The target is a polymerase nucleotidyl transferase domain-containing protein.

Target sequence: MAPAVAERAVELERLCRLHRVQRLDLFGSAATGAYRADESDLDFLVEFKPTDILGARADSYFGLLEALEELFGHPVDLVVESAIDNPYFRESVEESRTPLYAA

Starting binder sequence: MEKSNITPAQVARYARRFIELIERRIRRRFFPPGRGPQPIDPAEVQRVLQQVRQFAELMRDFLEALAA

Every structure here is computed rather than measured, as is every gain, loss or unchanged result.

## Round 1

What happens when the binder takes R to P at position 47 and L to Q at position 58?

Prediction: The pair is expected to be harmful. In helix 2, R47 formed a salt bridge with target D77, and L58 lay against target A58, Y61 and F62. The variant cannot be placed reliably. Proline may disrupt the helix, and glutamine may suit that hydrophobic patch poorly. The start remains the best design so far, the basis for each round until a variant beats it.

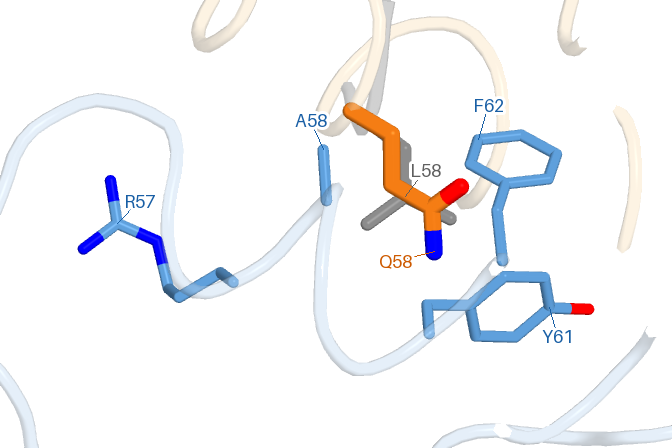
L to Q at position 58, overlaid on the earlier pose, with the old side chain gray, the new one orange and target R57, A58, Y61 and F62 blue. Here and below, any dashes link polar atoms that lie close in one sampled model; some don't hold up in repeat predictions, and the text doesn't count them.

## Round 2

What does L to K at position 58 do alone?

Prediction: The variant is predicted to bind far more weakly and is dropped. No dependable pose emerges, probably because a charge is costly to bury against target A58, Y61 and F62.

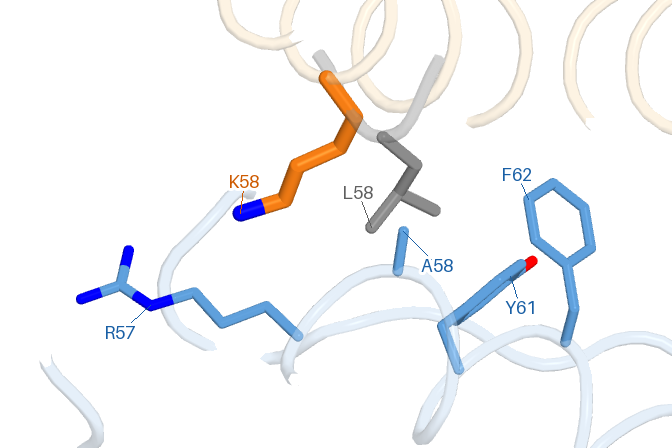
L to K at position 58, beside target A58, Y61 and F62.

## Round 3

How does F to M at position 62 fare?

Prediction: The predicted effect is positive, making this the best design so far. From helix 2, phenylalanine touched target A58, D59 and F62. Methionine keeps only A58, but binder I6 now reaches target G55 and D59. A flexible side chain may let the binder's opening loop settle closer.

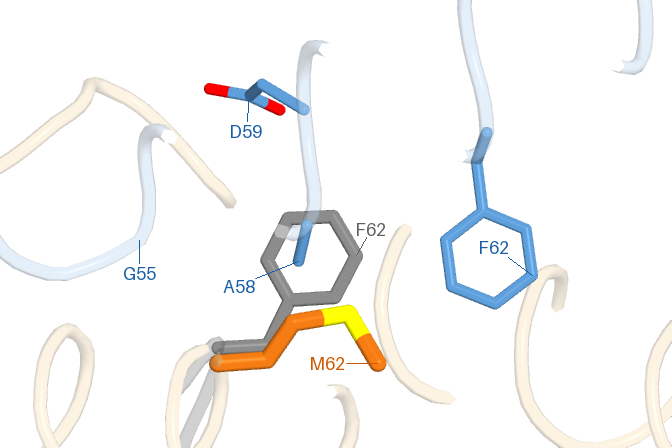
F to M at position 62, near target A58, D59 and F62.

## Round 4

What follows from R to P at position 24, E to D at position 57 and L to K at position 58?

Prediction: The set is predicted to be very harmful and is discarded. The pose is uncertain. K58 was already damaging alone, and P24 may bend helix 1 while removing a salt bridge to target D41. Binder E57 had only grazed target A83.

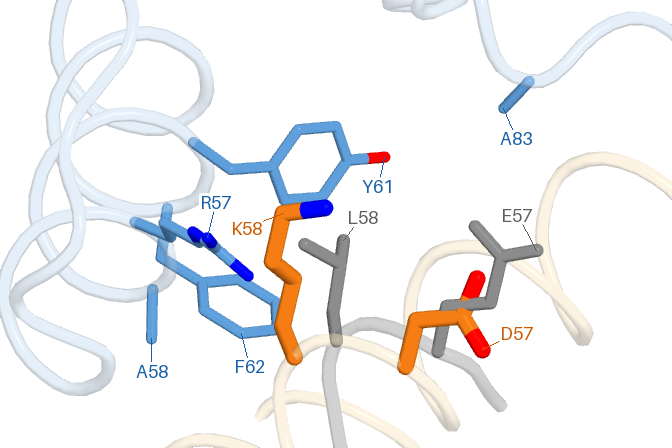
L to K at position 58 and E to D at position 57, with target Y61, F62 and A83.

## Round 5

What about R to K at position 47 with M to E at position 62?

Prediction: The pair is predicted to be harmless, but is not kept. Lysine preserves the salt bridges to target D43 and D77, though not the packing against target F27 and F89. E62 leaves target A58 and hydrogen-bonds to the backbone of target G55. The pose shifts, and new contacts may offset lost hydrogen bonds to target L54.

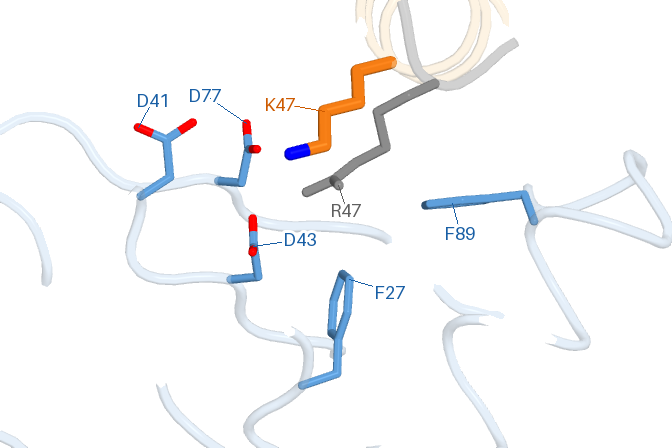
R to K at position 47, among target F27, D43, D77 and F89.

## Round 6

How do E to A at position 2, Y to G at position 14 and R to E at position 28 combine?

Prediction: The design is predicted to bind more weakly and is set aside. A2 keeps the backbone hydrogen bond to target L54. In helix 1, G14 loses most contact with target F62, and E28 turns a salt bridge with target D41 into a meeting of like charges. Either could contribute.

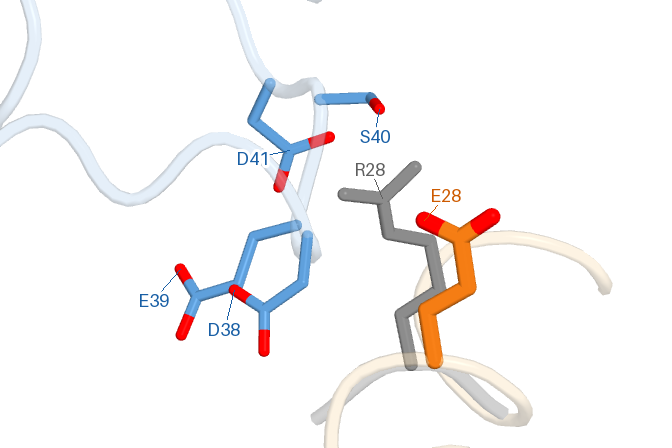
R to E at position 28, near target E39, S40 and D41.

## Round 7

What comes of E to M at position 2, K to T at position 3 and R to Y at position 53?

Prediction: The predicted effect is neutral, so none is kept. In the opening loop, M2 retains the backbone bond to target L54, and T3 rests against that leucine. Y53 exchanges a salt bridge with target D85 for contact with target A83, perhaps an even trade.

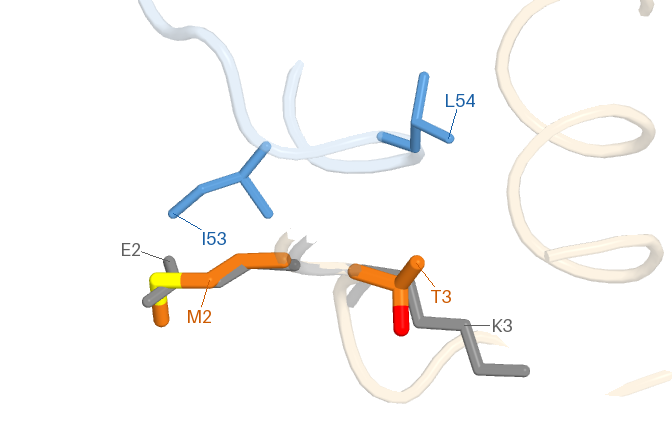
E to M at position 2 and K to T at position 3, beside target I53 and L54.

## Round 8

How does Y to W at position 14 affect the design?

Prediction: It is predicted to bind about as tightly, and tyrosine stays. Tryptophan still meets target F62, adding contact with target D59 and a hydrogen bond to target E66. Losses elsewhere, including binder I6 against target D59, may cancel the gain.

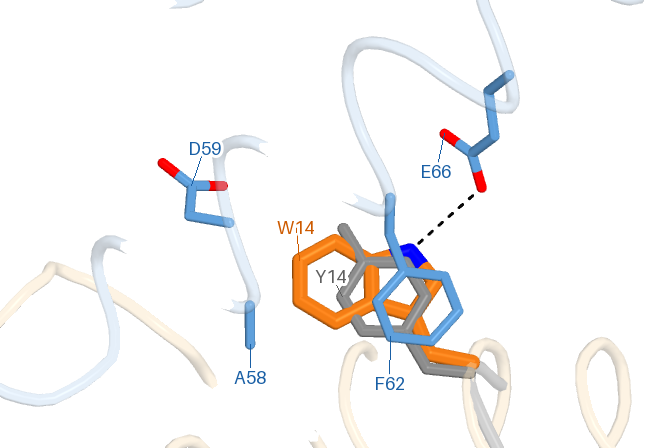
Y to W at position 14, with target D59, F62 and E66.

## Round 9

What results from E to I at position 2, R to P at position 25 and L to I at position 58?

Prediction: The predicted effect is negative, and all are dropped. I2 and I58 preserve their predecessors' contacts, while P25 loses salt bridges to target D41 and D77. Proline may also strain helix 1, making it the likeliest cause, though it is not tested alone.

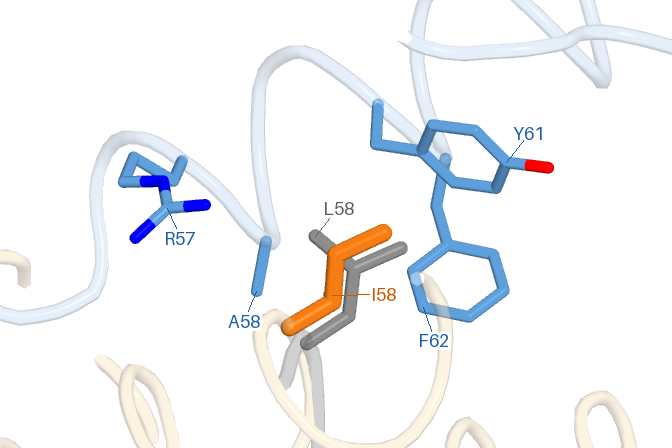
L to I at position 58, beside target A58, Y61 and F62.

## Round 10

What do Y to T at position 14 and D to E at position 61 do together?

Prediction: They are predicted to be harmful and are discarded. T14 scarcely reaches target F62. From helix 2, D61 hydrogen-bonded to the backbone of target G55, R57 and A58. Glutamate keeps only the salt bridge to target R57, suggesting it is too long for that niche.

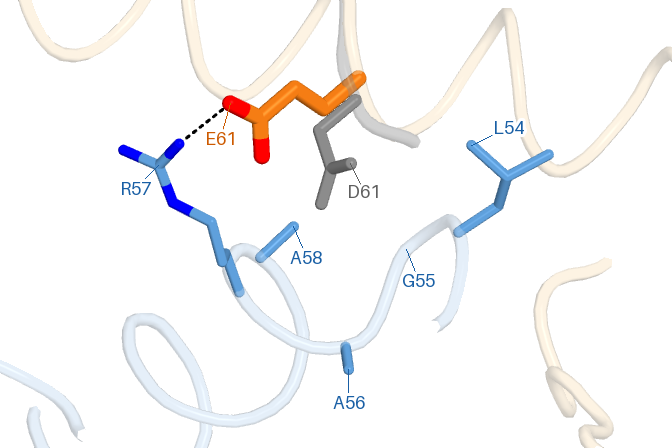
D to E at position 61, near target G55, R57 and A58.

## Round 11

What is the effect of D to L at position 61?

Prediction: The variant is predicted to bind more weakly, so aspartate stays. Leucine touches target L54 and R57, but its side chain offers neither hydrogen bonds nor charge. The binder's opening loop also loses its backbone bonds to target L54. Packing apparently cannot replace this polar network.

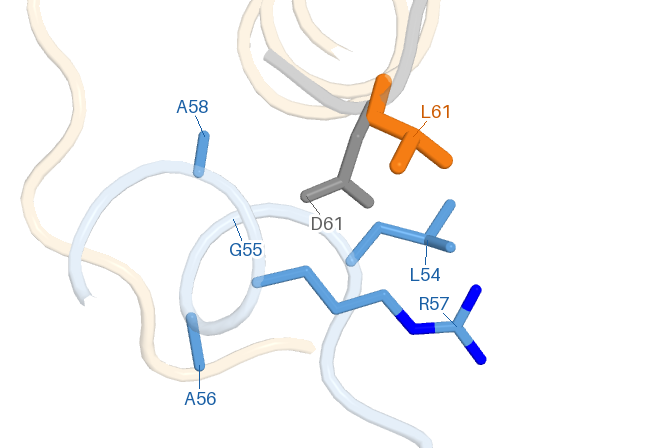
D to L at position 61, near target L54, G55 and R57.

## Round 12

How does A to M at position 65 compare?

Prediction: This mutation is predicted to be harmless and is not adopted. Near the end of helix 2, methionine adds target G55 to the contact with target L54. Binder S4 loses hydrogen bonds, which may balance the extra packing.

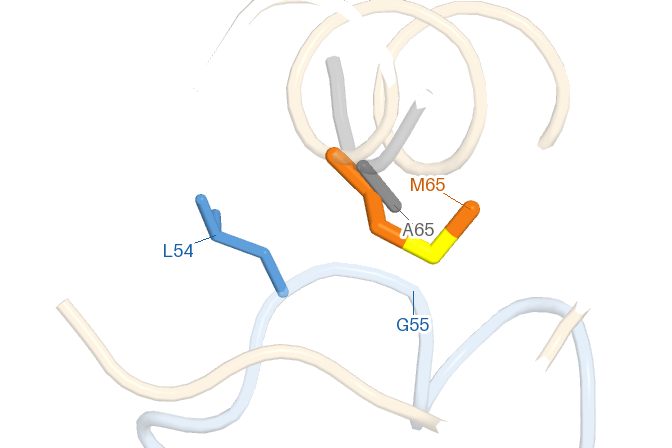
A to M at position 65, beside target L54 and G55.

## Round 13

What follows from Y to R at position 14 and Q to T at position 50?

Prediction: The variant is predicted to bind far more tightly and becomes the best design so far. R14 still lies against target F62 and adds a salt bridge to target D59, so arginine seems to suit an aromatic patch with an acidic rim. In helix 2, T50 gives up a hydrogen bond to the backbone of target A83 but nestles against target A83, I84 and F89. Binder F18 and L21 also gain hydrophobic contacts. Neither mutation can be credited alone.

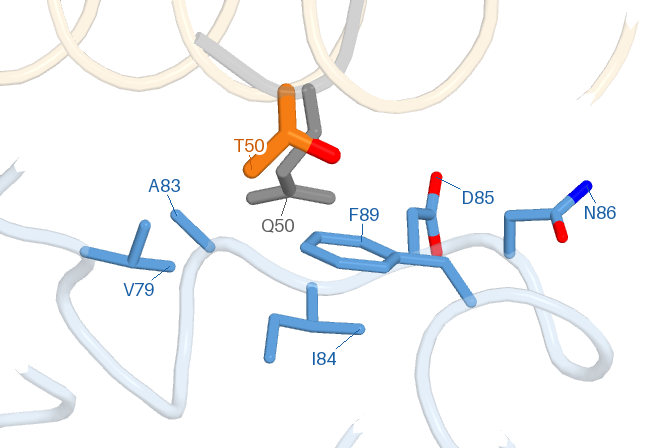
Q to T at position 50, among target A83, I84 and F89.

## Round 14

What about F to M at position 18, A to I at position 43 and R to Y at position 47?

Prediction: Together they are predicted to be helpful, giving a new best design so far. In helix 2, I43 reaches target Y88 and F89, where alanine made no lasting contact. Y47 gives up salt bridges but lies against target F27, V79 and F89 and hydrogen-bonds to target D43. In helix 1, M18 keeps target F62 and loses target Y61. Fuller coverage of the hydrophobic surface around target F89 may explain the joint gain.

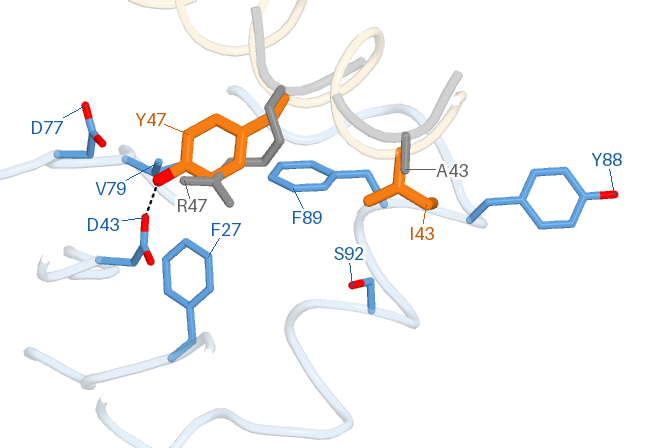
R to Y at position 47 and A to I at position 43, with target F27, D43, Y88 and F89.

## Round 15

How do L to A at position 21, R to E at position 28 and R to G at position 35 fare?

Prediction: The predicted effect is neutral, and none carries forward. Binder L21 only brushed the target, and R35 had no stable contact. E28 loses the salt bridge to target D41 but, unlike in round 6, does not stay near it, which may spare it repulsion.

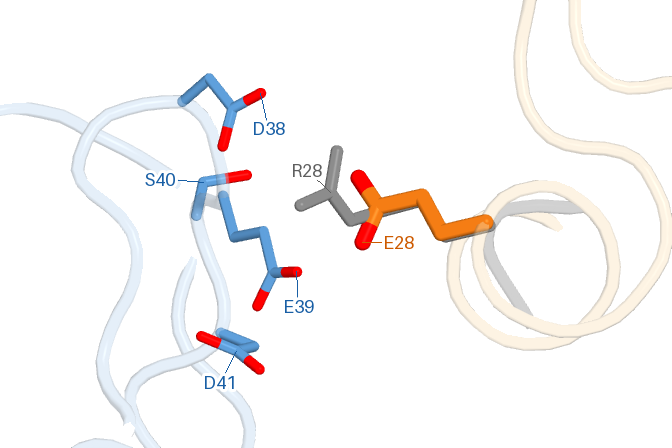
R to E at position 28, with target E39, S40 and D41.

## Round 16

What happens with K to R at position 3 and Q to E at position 46?

Prediction: The variant is predicted to bind about as tightly and is not kept. R3 leans on target L54. In helix 2, E46 loses a hydrogen bond to target N86 but still touches it and target F89, so that bond may matter little.

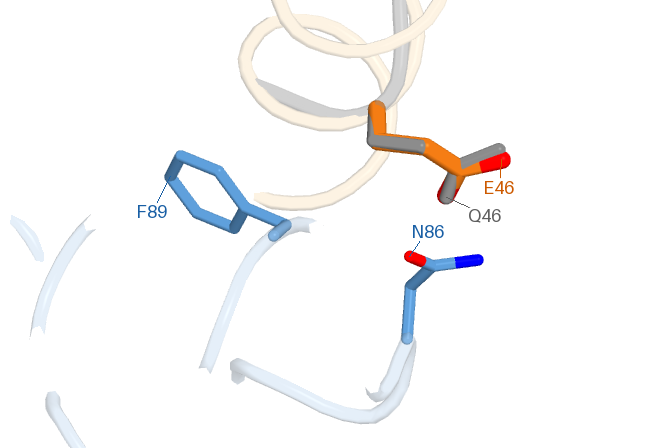
Q to E at position 46, beside target N86 and F89.

## Round 17

What comes of E to R at position 2 and R to S at position 53?

Prediction: The pair is predicted to be harmless, leaving the best design so far unchanged. R2 keeps the backbone bond to target L54, which needs no particular side chain, and touches target I53. S53 loses the salt bridge to target D85, which appears dispensable or compensated.

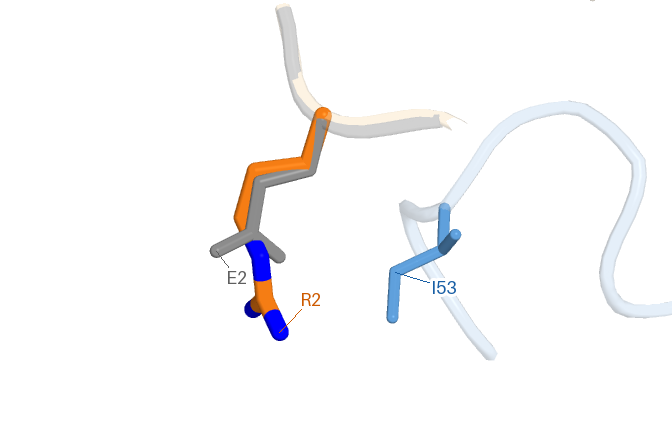
E to R at position 2, beside target I53.

## Round 18

What does R to G at position 35 do alone?

Prediction: Its predicted effect is neutral, and arginine stays. Neither residue makes a lasting target contact from this loop, which probably explains the tolerance.

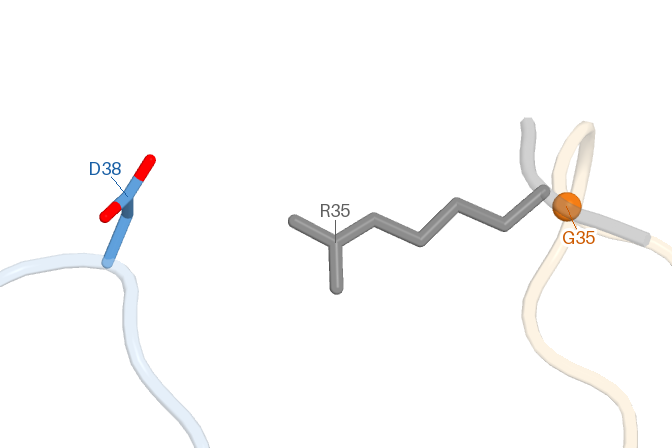
R to G at position 35, with target D38.

## Round 19

How do R to N at position 24 and R to N at position 29 combine?

Prediction: They are predicted to be harmless and are not adopted. Both helix 1 positions lose salt bridges to target D41, and position 24 also leaves target P75. The contacts do not explain the tolerance, though neighboring binder arginines may supply enough charge.

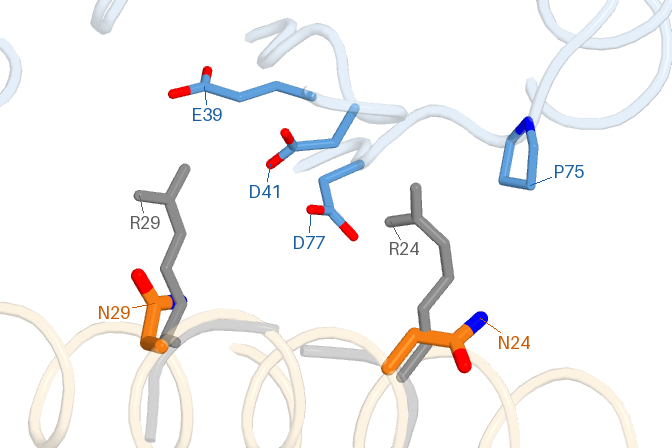
R to N at positions 24 and 29, near target D41 and P75.

## What the predictions favor

The best design overall comes from round 14 and is predicted to bind far more tightly than the start. Its mutations give it R14, M18, I43, Y47, T50 and M62.

Final binder sequence: MEKSNITPAQVARRARRMIELIERRIRRRFFPPGRGPQPIDPIEVQYVLTQVRQFAELMRDMLEALAA

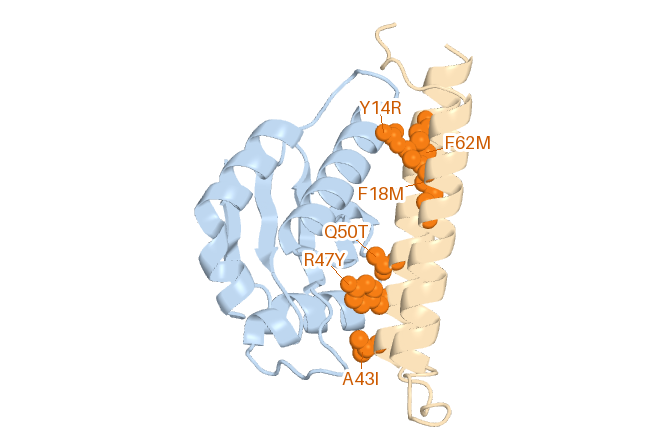
The final complex, with the target pale blue, the binder pale orange and side chains that differ from the start as orange spheres.

On helix 2, the predictions favor a hydrophobic residue such as leucine at position 58, against target A58 and Y61, and aspartate at position 61, bonded to the backbone of target G55, R57 and A58. Methionine is preferred to phenylalanine at position 62. Binder I43, Y47 and T50 cover the surface around target F89, although each arrived with other mutations. Binder Q54 hydrogen-bonds to the target but is never varied.

On helix 1, they favor positive charge facing the target's acids, with R14 spanning target D59 and F62, and R25 paired with target D43 and D77. Binder positions 2, 3, 24, 29, 35, 46, 53 and 65 each accept at least one substitution with little predicted change.

The changes to avoid are lysine at position 58 and leucine at position 61. Combined mutations also argue, less firmly, against glutamine at 58, glutamate at 61, small residues at 14 and proline within either helix.